Student: Which surface of the target does this binder cover?

Tutor: The target is a bacterial antibiotic biosynthesis monooxygenase, and the 80-residue minibinder lies across a patch formed by helices, a proline-rich loop and the strand that follows it. Every verdict on binding here comes from a prediction of the interface, so structures and outcomes alike are computed, not measured.

Student: Here is the target sequence: MLDDSTIVVIRYTALPDRVEEATAALAELIAIVVREEEDCIGITMHAALDDPAQILLWEEWTSREAYQGPHMQTPHLRAFIDRAAERFAGPPEITFWARTAEAMPE

And the starting binder: QNPEKNKLSPEEKEEAKKDLLEILKTAKTGAEFSKLLKKVEKKFGGKGYDLFQQLDVMKDEFKEMSEEEFEEILDELLNQ

Modelled complex:
């Protein structure tokens, strides 16, 4: 394990007729998360090249517990979830990973 | 859109609770829990999004819980 941070990989499926709205709502959410939650180190958001309704988040957190506990109870995540069924086909698929190597250009 | 149409009815809550307690008894890993959870989610057509997301987040912890502890968590989540 390279460090103690936790990588959270999240897959959303937007409803076919709500892709732009779902994408915008997620972009707004992750900006708030990164700005307001000290335990969120960073988030990148991606759309599948052959299906823009398939959205991938790559997130780095100080710990899995920070994601599972305090993050899940924040007002901004609660507000997002309250309307999520109107935008997404179902809850996201969430998996937790340890970073074991990193290679960066000089 | 009406948020109430995306919530489980009282009858659906009882049915979901029974299904979720069965998952606890049969799943041997977090990955298996998540797979079985997806089947229950589909049964209710996208209703109960918050409940299912919170349970999926905890998928690797359910084996450290008693059935009584899991049922208490379910009752709390179903009453949100």
């Amino acid at each position: 394990m390279l460090d103690d941070s936790t990588i959270v990989v999240i897959r959303y499926t937007a409803l076919p007729d709500r892709v732009e709205e779902a994408t915008a709502a997620l972009a707004e959410l992750i900006a708030i998360v990164v700005r307001e939650e000290e335990d969120c180190i960073g988030i990148t958001m991606h759309a599948a090249l052959d299906d823009p309704a398939q959205i991938l988040l790559w997130e780095e957190w100080t710990s899995r517990e920070a994601y599972q506990g305090p993050h899940m109870q924040t007002p901004h995540l609660r507000a997002f979830i309250d309307r999520a069924a109107e935008r997404f086909a179902g809850p996201p698929e969430i998996t937790f990973w340890a970073r074991t190597a990193e290679a960066m250009p000089e | 859109q009406n948020p109430e149409k995306n919530k489980l009815s009282p009858e659906e809550k009882e049915e979901a609770k029974k299904d979720l307690l069965e998952i606890l008894k049969t799943a041997k890993t977090g990955a298996e829990f998540s797979k079985l959870l997806k089947k229950v989610e589909k049964k209710f057509g996208g209703k109960g999004y918050d409940l299912f997301q919170q349970l999926d987040v905890m998928k690797d912890e359910f084996k450290e819980m008693s059935e009584e502890e899991f049922e208490e968590i379910l009752d709390e989540l179903l009453n949100q």

The first design is K38L+Q53Y+E61D. Binder Lys38 hydrogen-bonds to the backbone of target Pro91, Gln53 rests on target Pro92, and Glu61 grazes target Gln68. What happens?

Tutor: Computed binding goes down, and the start remains the incumbent, our best design so far. The binder cannot be placed reliably, so there are no contacts to explain why.

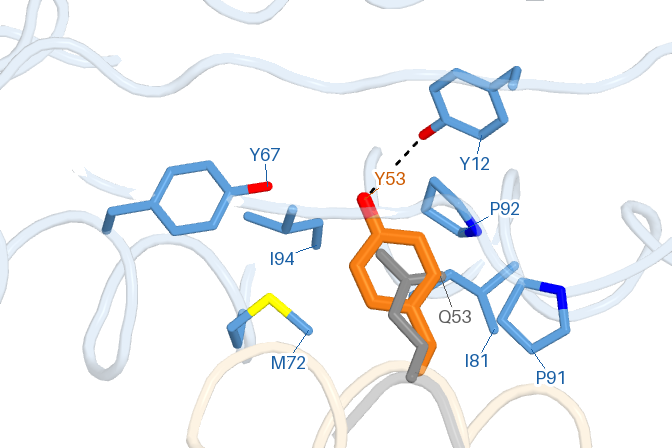
Q53Y near target Tyr12, Met72, Ile81 and Pro92, with the old side chain gray, the new one orange and target residues blue. Here and below, any dashes link polar atoms that lie close in one sampled model; some don't hold up in repeat predictions, and the text doesn't count them.

Student: What about K38W+D50I+D60R? Besides changing Lys38, it replaces binder Asp50 and Asp60, which form salt bridges with target Arg78 and Arg64 respectively.

Tutor: This is a far poorer predicted binder, with no trustworthy placement. Losing those charge pairs and putting an arginine near target Arg64 may both hurt.

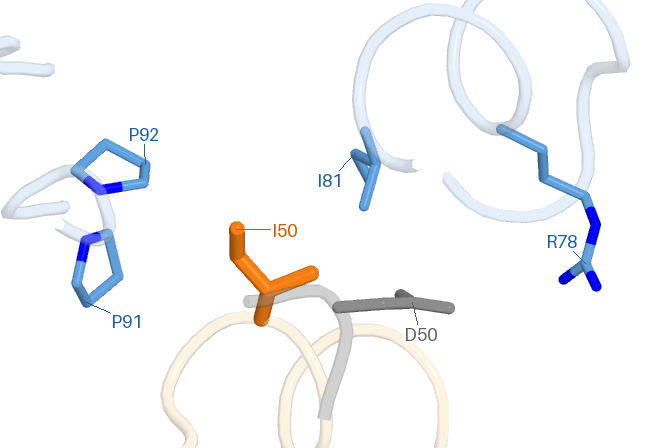
D50I beside target Arg78 and Ile81.

Student: D50G+Q53Y+D56M also removes Asp50, along with Gln53 and binder Asp56, which brushes target Pro92 and Ile94. How does it fare?

Tutor: Computed binding goes up sharply, making this the incumbent. Binder Tyr53 hydrogen-bonds to target Tyr12 and nestles among target Met72, Ile81, Pro92 and Ile94, while binder Met56 meets target Pro91. Binder Ser34 and Lys38 now engage target Glu93. The ring probably fills a hydrophobic pocket, perhaps with glycine making room, though no mutation can take sole credit.

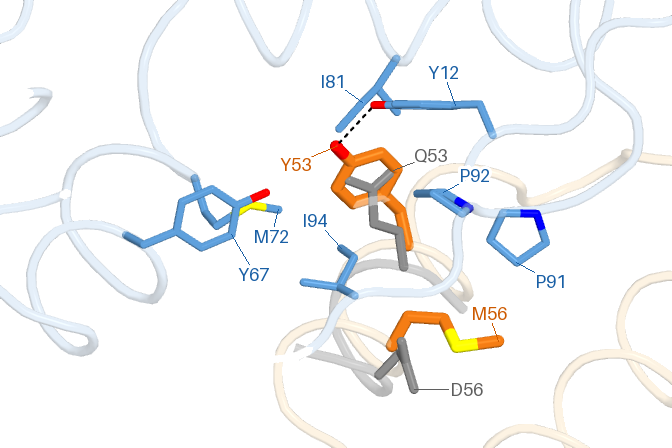
Q53Y+D56M among target Tyr12, Met72, Ile81, Pro91, Pro92 and Ile94.

Student: On that background comes N2V+E61D. Binder Asn2 has no lasting partner, and Glu61 now hydrogen-bonds to target Gln68.

Tutor: It is a better predicted binder, and both mutations carry forward. Binder Asp61 keeps that hydrogen bond and adds a salt bridge to target Arg64. The binder's tail also settles, with Gln1 and Val2 against target Asp82, and Pro3 against target Arg83. The shorter acid, the anchored tail or both could be responsible.

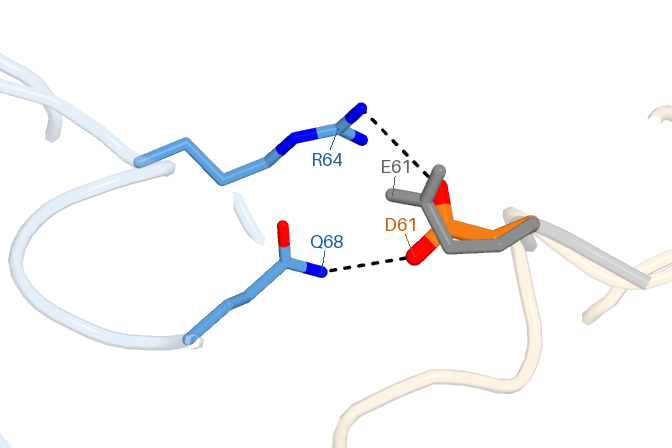
E61D with target Arg64 and Gln68.

Student: And K5Y+Y53E+D61T? Binder Lys5 only skims target Glu86, while Tyr53 occupies the pocket and Asp61 links target Arg64 and Gln68.

Tutor: Computed binding falls steeply, and the binder's position becomes uncertain. Burying a carboxylate among nonpolar side chains is likely costly, and threonine cannot replace a salt bridge.

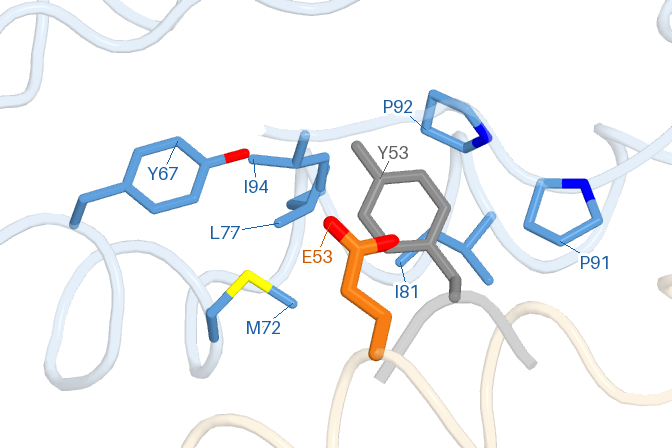
Y53E among target Met72, Leu77, Ile81 and Ile94.

Student: In P3S+D60Q+D61T, the binder gives up Pro3 on target Arg83, Asp60 lightly touching target Arg64 and Phe96, and Asp61 again. The result?

Tutor: A much poorer predicted binder. Binder Gln60 reaches target Thr95 and hydrogen-bonds to the backbone of target Phe96, but Thr61 loses the salt bridge and the tail lets go. Those losses apparently outweigh the gain.

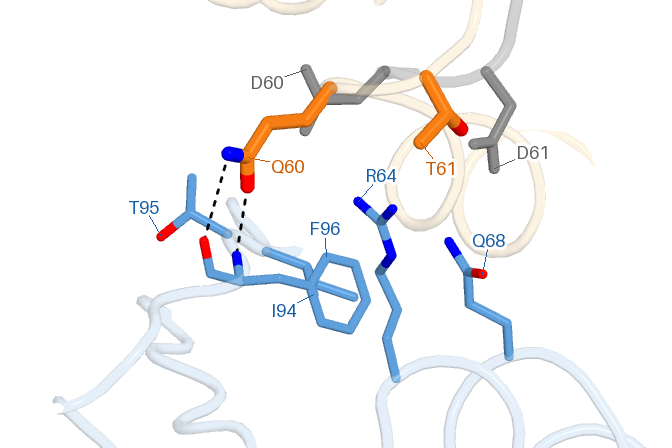
D60Q+D61T near target Arg64, Gln68, Thr95 and Phe96.

Student: Next is P3Y+Q54L+V57S. Pro3 changes again, binder Gln54 grazes target Met72, and binder Val57 sits against target Tyr67, Gln68 and Met72.

Tutor: Computed binding drops a long way. Binder Leu54 does lean on target Met72, but Tyr3 finds no stable partner, and Ser57 keeps only the backbone hydrogen bond to target Gln68. Serine is probably too small and polar for valine's niche.

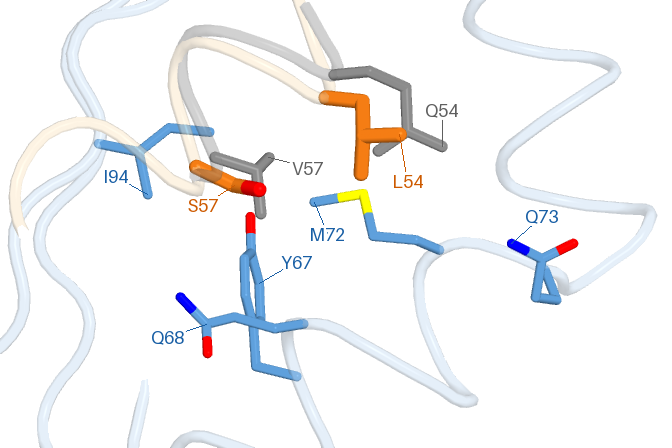
V57S+Q54L near target Tyr67, Gln68 and Met72.

Student: What does Q1R+P3F+K38N do? Binder Gln1 and Pro3 hold target Asp82 and Arg83, and Lys38 pairs with target Glu93.

Tutor: It gives a far poorer predicted binder. The tail's contacts disappear, apart from binder Phe3 brushing target Glu86, and binder Asn38 hardly reaches target Pro91. Bulky replacements may unseat the tail, and asparagine offers little in exchange for the salt bridge.

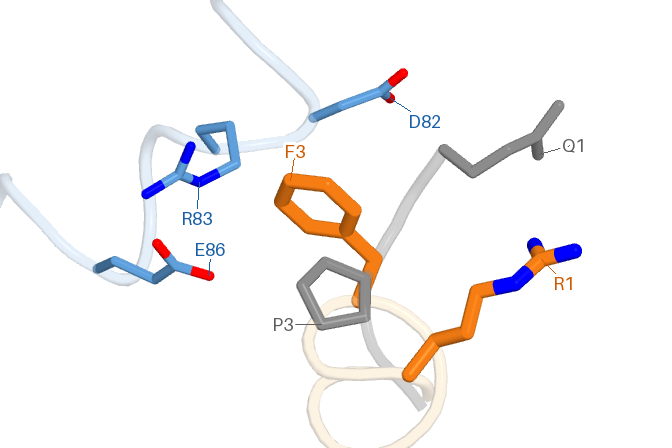
P3F+Q1R near target Asp82, Arg83 and Glu86.

Student: Then L24Y+K38L+Q54D. Binder Leu24 has no regular target contact, Lys38 has that salt bridge, and Gln54 just reaches target Met72.

Tutor: Computed binding goes up, and this becomes the incumbent. Binder Leu38 lies against target Pro91 and Glu93, Asp54 forms a salt bridge with target Arg78, and Tyr24 stays out of contact. Nonpolar packing and the new charge pair plausibly help, though their shares are unknown. All the mutations of the first design are now in the incumbent, so their effect evidently depends on the surrounding sequence.

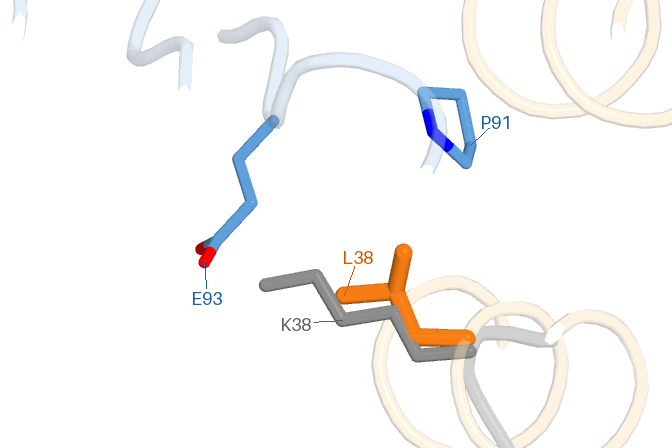
K38L beside target Pro91 and Glu93.

Student: How about E41T+F52T+D61H? Binder Glu41 and Phe52 both press on target Pro91, and Asp61 still pairs with target Arg64.

Tutor: Predicted binding is much weaker. Binder Thr41 keeps the proline contact, but Thr52 nearly loses it. Binder His61 hydrogen-bonds to target Arg64 without a salt bridge. Losing the phenyl ring and the negative charge could each contribute.

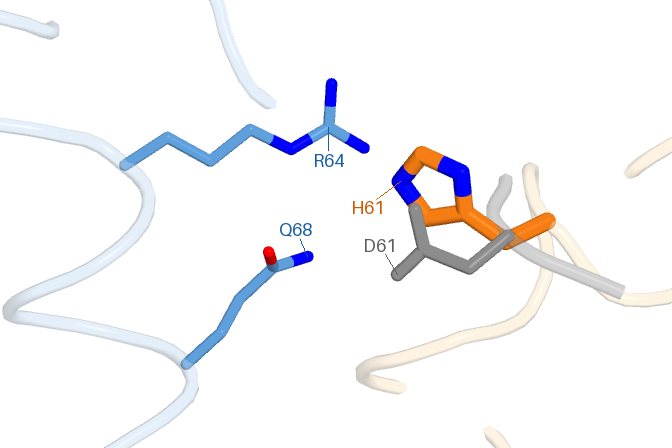
D61H with target Arg64 and Gln68.

Student: G50K+Y53A+K59L changes binder Gly50, close to target Ile81, the pocket residue Tyr53, and Lys59, which hydrogen-bonds to the backbone of target Ile94. What follows?

Tutor: A large fall in computed binding, with no dependable model of the complex. Alanine would leave the pocket mostly empty and lysine might crowd its rim, but that is inference from chemistry alone.

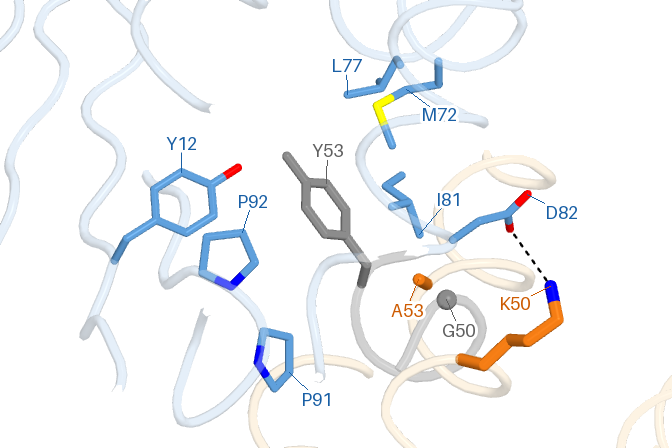
Y53A+G50K near target Tyr12, Met72, Ile81 and Pro92.

Student: And Q1N+E11K+E72K? Binder Gln1 has a backbone hydrogen bond with target Asp82, while binder Glu11 and Glu72 make no consistent contact.

Tutor: Computed binding is essentially unchanged, so the incumbent stays. Binder Asn1 keeps the bond, and neither lysine engages the target, which is probably why the charge reversals are tolerated.

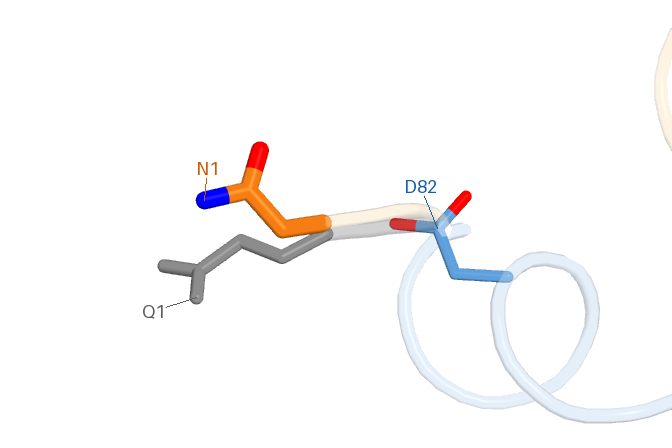
Q1N beside target Asp82.

Student: Q1N+E41M repeats that tail mutation and replaces binder Glu41, which rests on target Pro91.

Tutor: This is a far poorer predicted binder. Binder Met41 touches target Gly90 and Pro91, while binder Tyr49 loses target Ile81. Since Q1N appears harmless in the previous design, E41M is the likely cause, although these small contact changes hardly explain so large a drop.

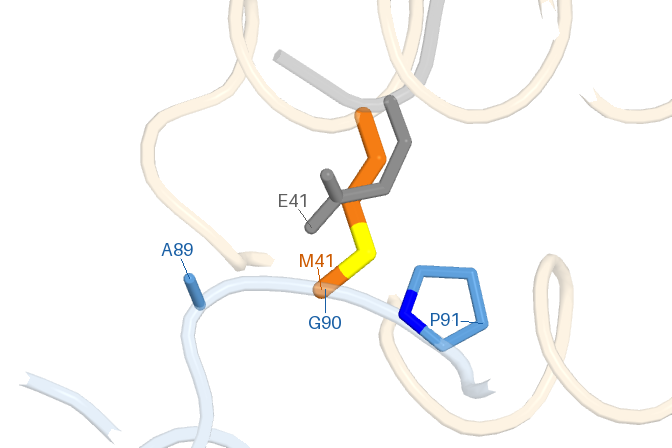
E41M near target Ala89, Gly90 and Pro91.

Student: What of P3L+V57I+K59M? Binder Pro3 lies on target Arg83, Val57 in its niche by target Tyr67, and Lys59 at the backbone of target Ile94.

Tutor: Computed binding goes down heavily. Binder Leu3 leaves its partner, Ile57 loses target Tyr67, and Met59 lies along the target strand without the hydrogen bond. Added hydrophobic bulk seems a poor substitute for the original fit.

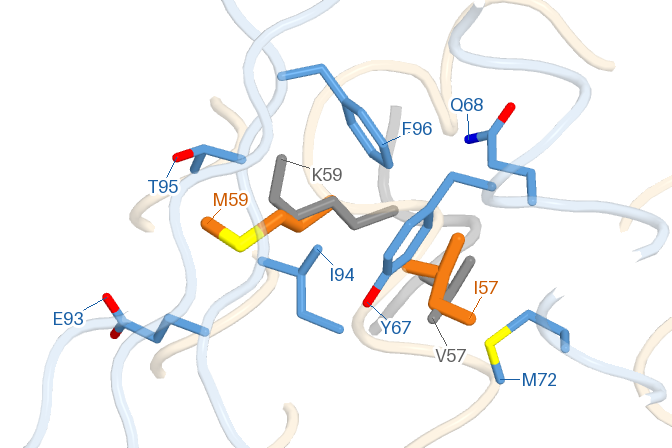
V57I+K59M near target Tyr67, Gln68, Met72 and Ile94.

Student: Q1F+V57T+Q80H revisits Gln1 at target Asp82 and Val57 in its niche, and alters binder Gln80, which skims target Arg78.

Tutor: The design is a much poorer predicted binder. Binder Phe1 loses the backbone bond, and His80 has no settled contact. Binder Thr57 keeps target Met72 and the bond to target Gln68, but loses target Tyr67. Threonine has nearly valine's shape, so its polarity may matter, as may the change in the tail.

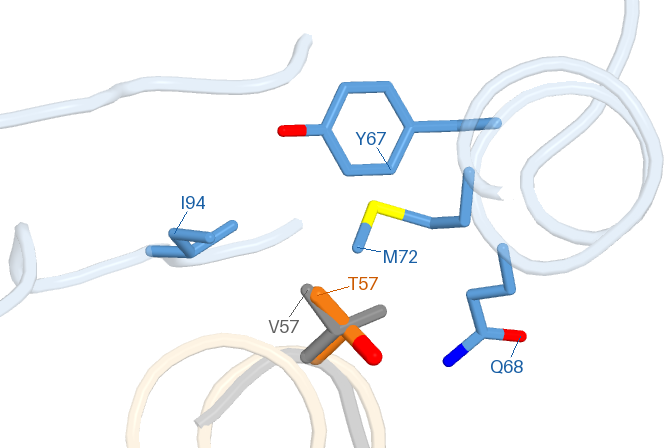
V57T among target Tyr67, Gln68, Met72 and Ile94.

Student: How does V2N+N6Y+D54N compare? Binder Val2 touches target Asp82, Asn6 brushes target Ala85 and Glu86, and Asp54 pairs with target Arg78.

Tutor: Computed binding goes down. Binder Tyr6 sits more fully on target Ala85 and Glu86, but binder Asn2 and Pro3 disengage, and neutral Asn54 loses the salt bridge. The new packing presumably cannot cover those losses.

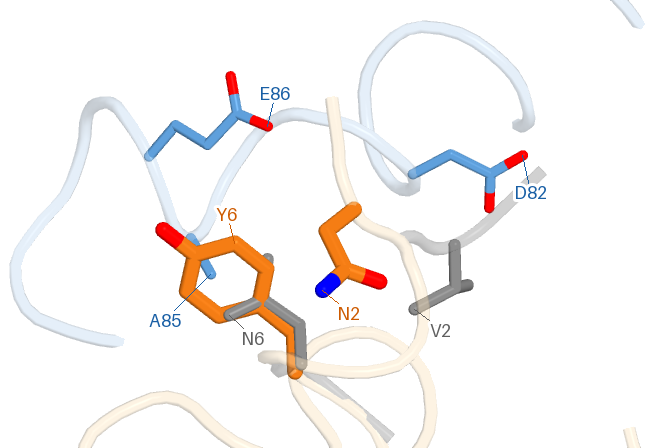
N6Y+V2N near target Asp82, Ala85 and Glu86.

Student: And D54R+M56A? It replaces the same aspartate and binder Met56, which now spans target Pro92, Glu93 and Ile94.

Tutor: It is a poorer predicted binder. Binder Arg54 hydrogen-bonds to the backbone of target Met72 but sits near the positive target Arg78, while binder Ala56 scarcely reaches the target. Repulsion and lost packing are both plausible causes.

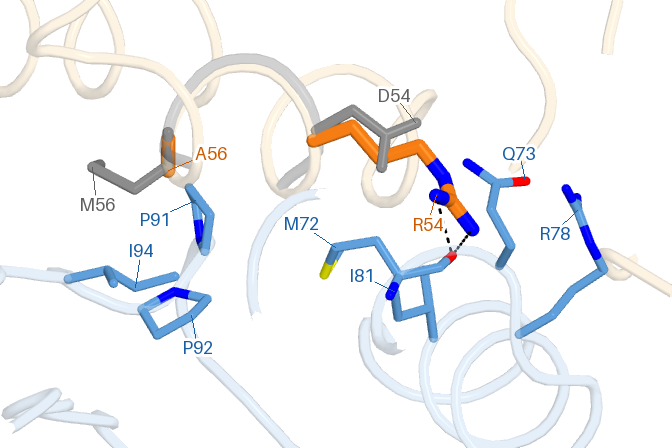
D54R+M56A near target Met72, Arg78, Pro92 and Ile94.

Student: Which design is best overall?

Tutor: The incumbent, carrying N2V+L24Y+K38L+D50G+Q53Y+Q54D+D56M+E61D. It is a far better predicted binder than the start, with a confidently modelled interface.

Its sequence is: QVPEKNKLSPEEKEEAKKDLLEIYKTAKTGAEFSKLLLKVEKKFGGKGYGLFYDLMVMKDDFKEMSEEEFEEILDELLNQ

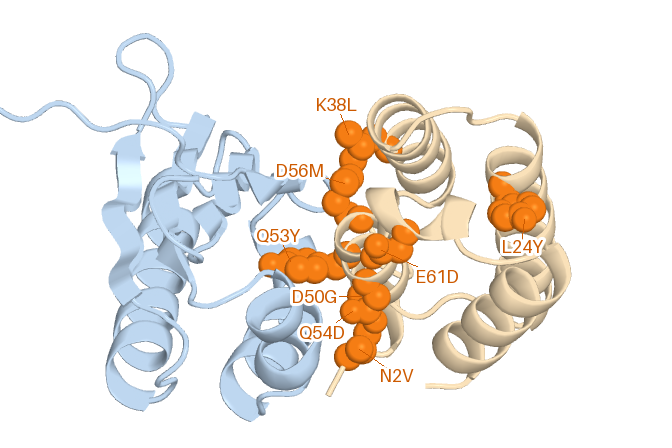
The final complex, with the target pale blue, the binder pale orange and side chains that differ from the start as orange spheres.

Student: So what does this target want from a binder?

Tutor: The predictions favor a nonpolar center supplied mainly by the binder's third helix. Binder Tyr53 fills the pocket and hydrogen-bonds to target Tyr12, with a small Gly50 nearby, and Val57 fits against target Tyr67 and Met72. Binder Leu38, Tyr49, Phe52 and Met56 cover the target's proline loop and adjoining strand with hydrophobic side chains.

Around that center, they favor acids at binder positions 54 and 61 facing target Arg78 and Arg64, glutamate kept at 41, lysine at 59 for the strand's backbone, and a compact Val2 and Pro3 in the tail. They disfavor designs that shrink or charge position 53, swap Val57 even for similar residues, remove those acids, or put bulky residues at 1 and 3. Because the mutations come in groups, each single-position preference remains an inference.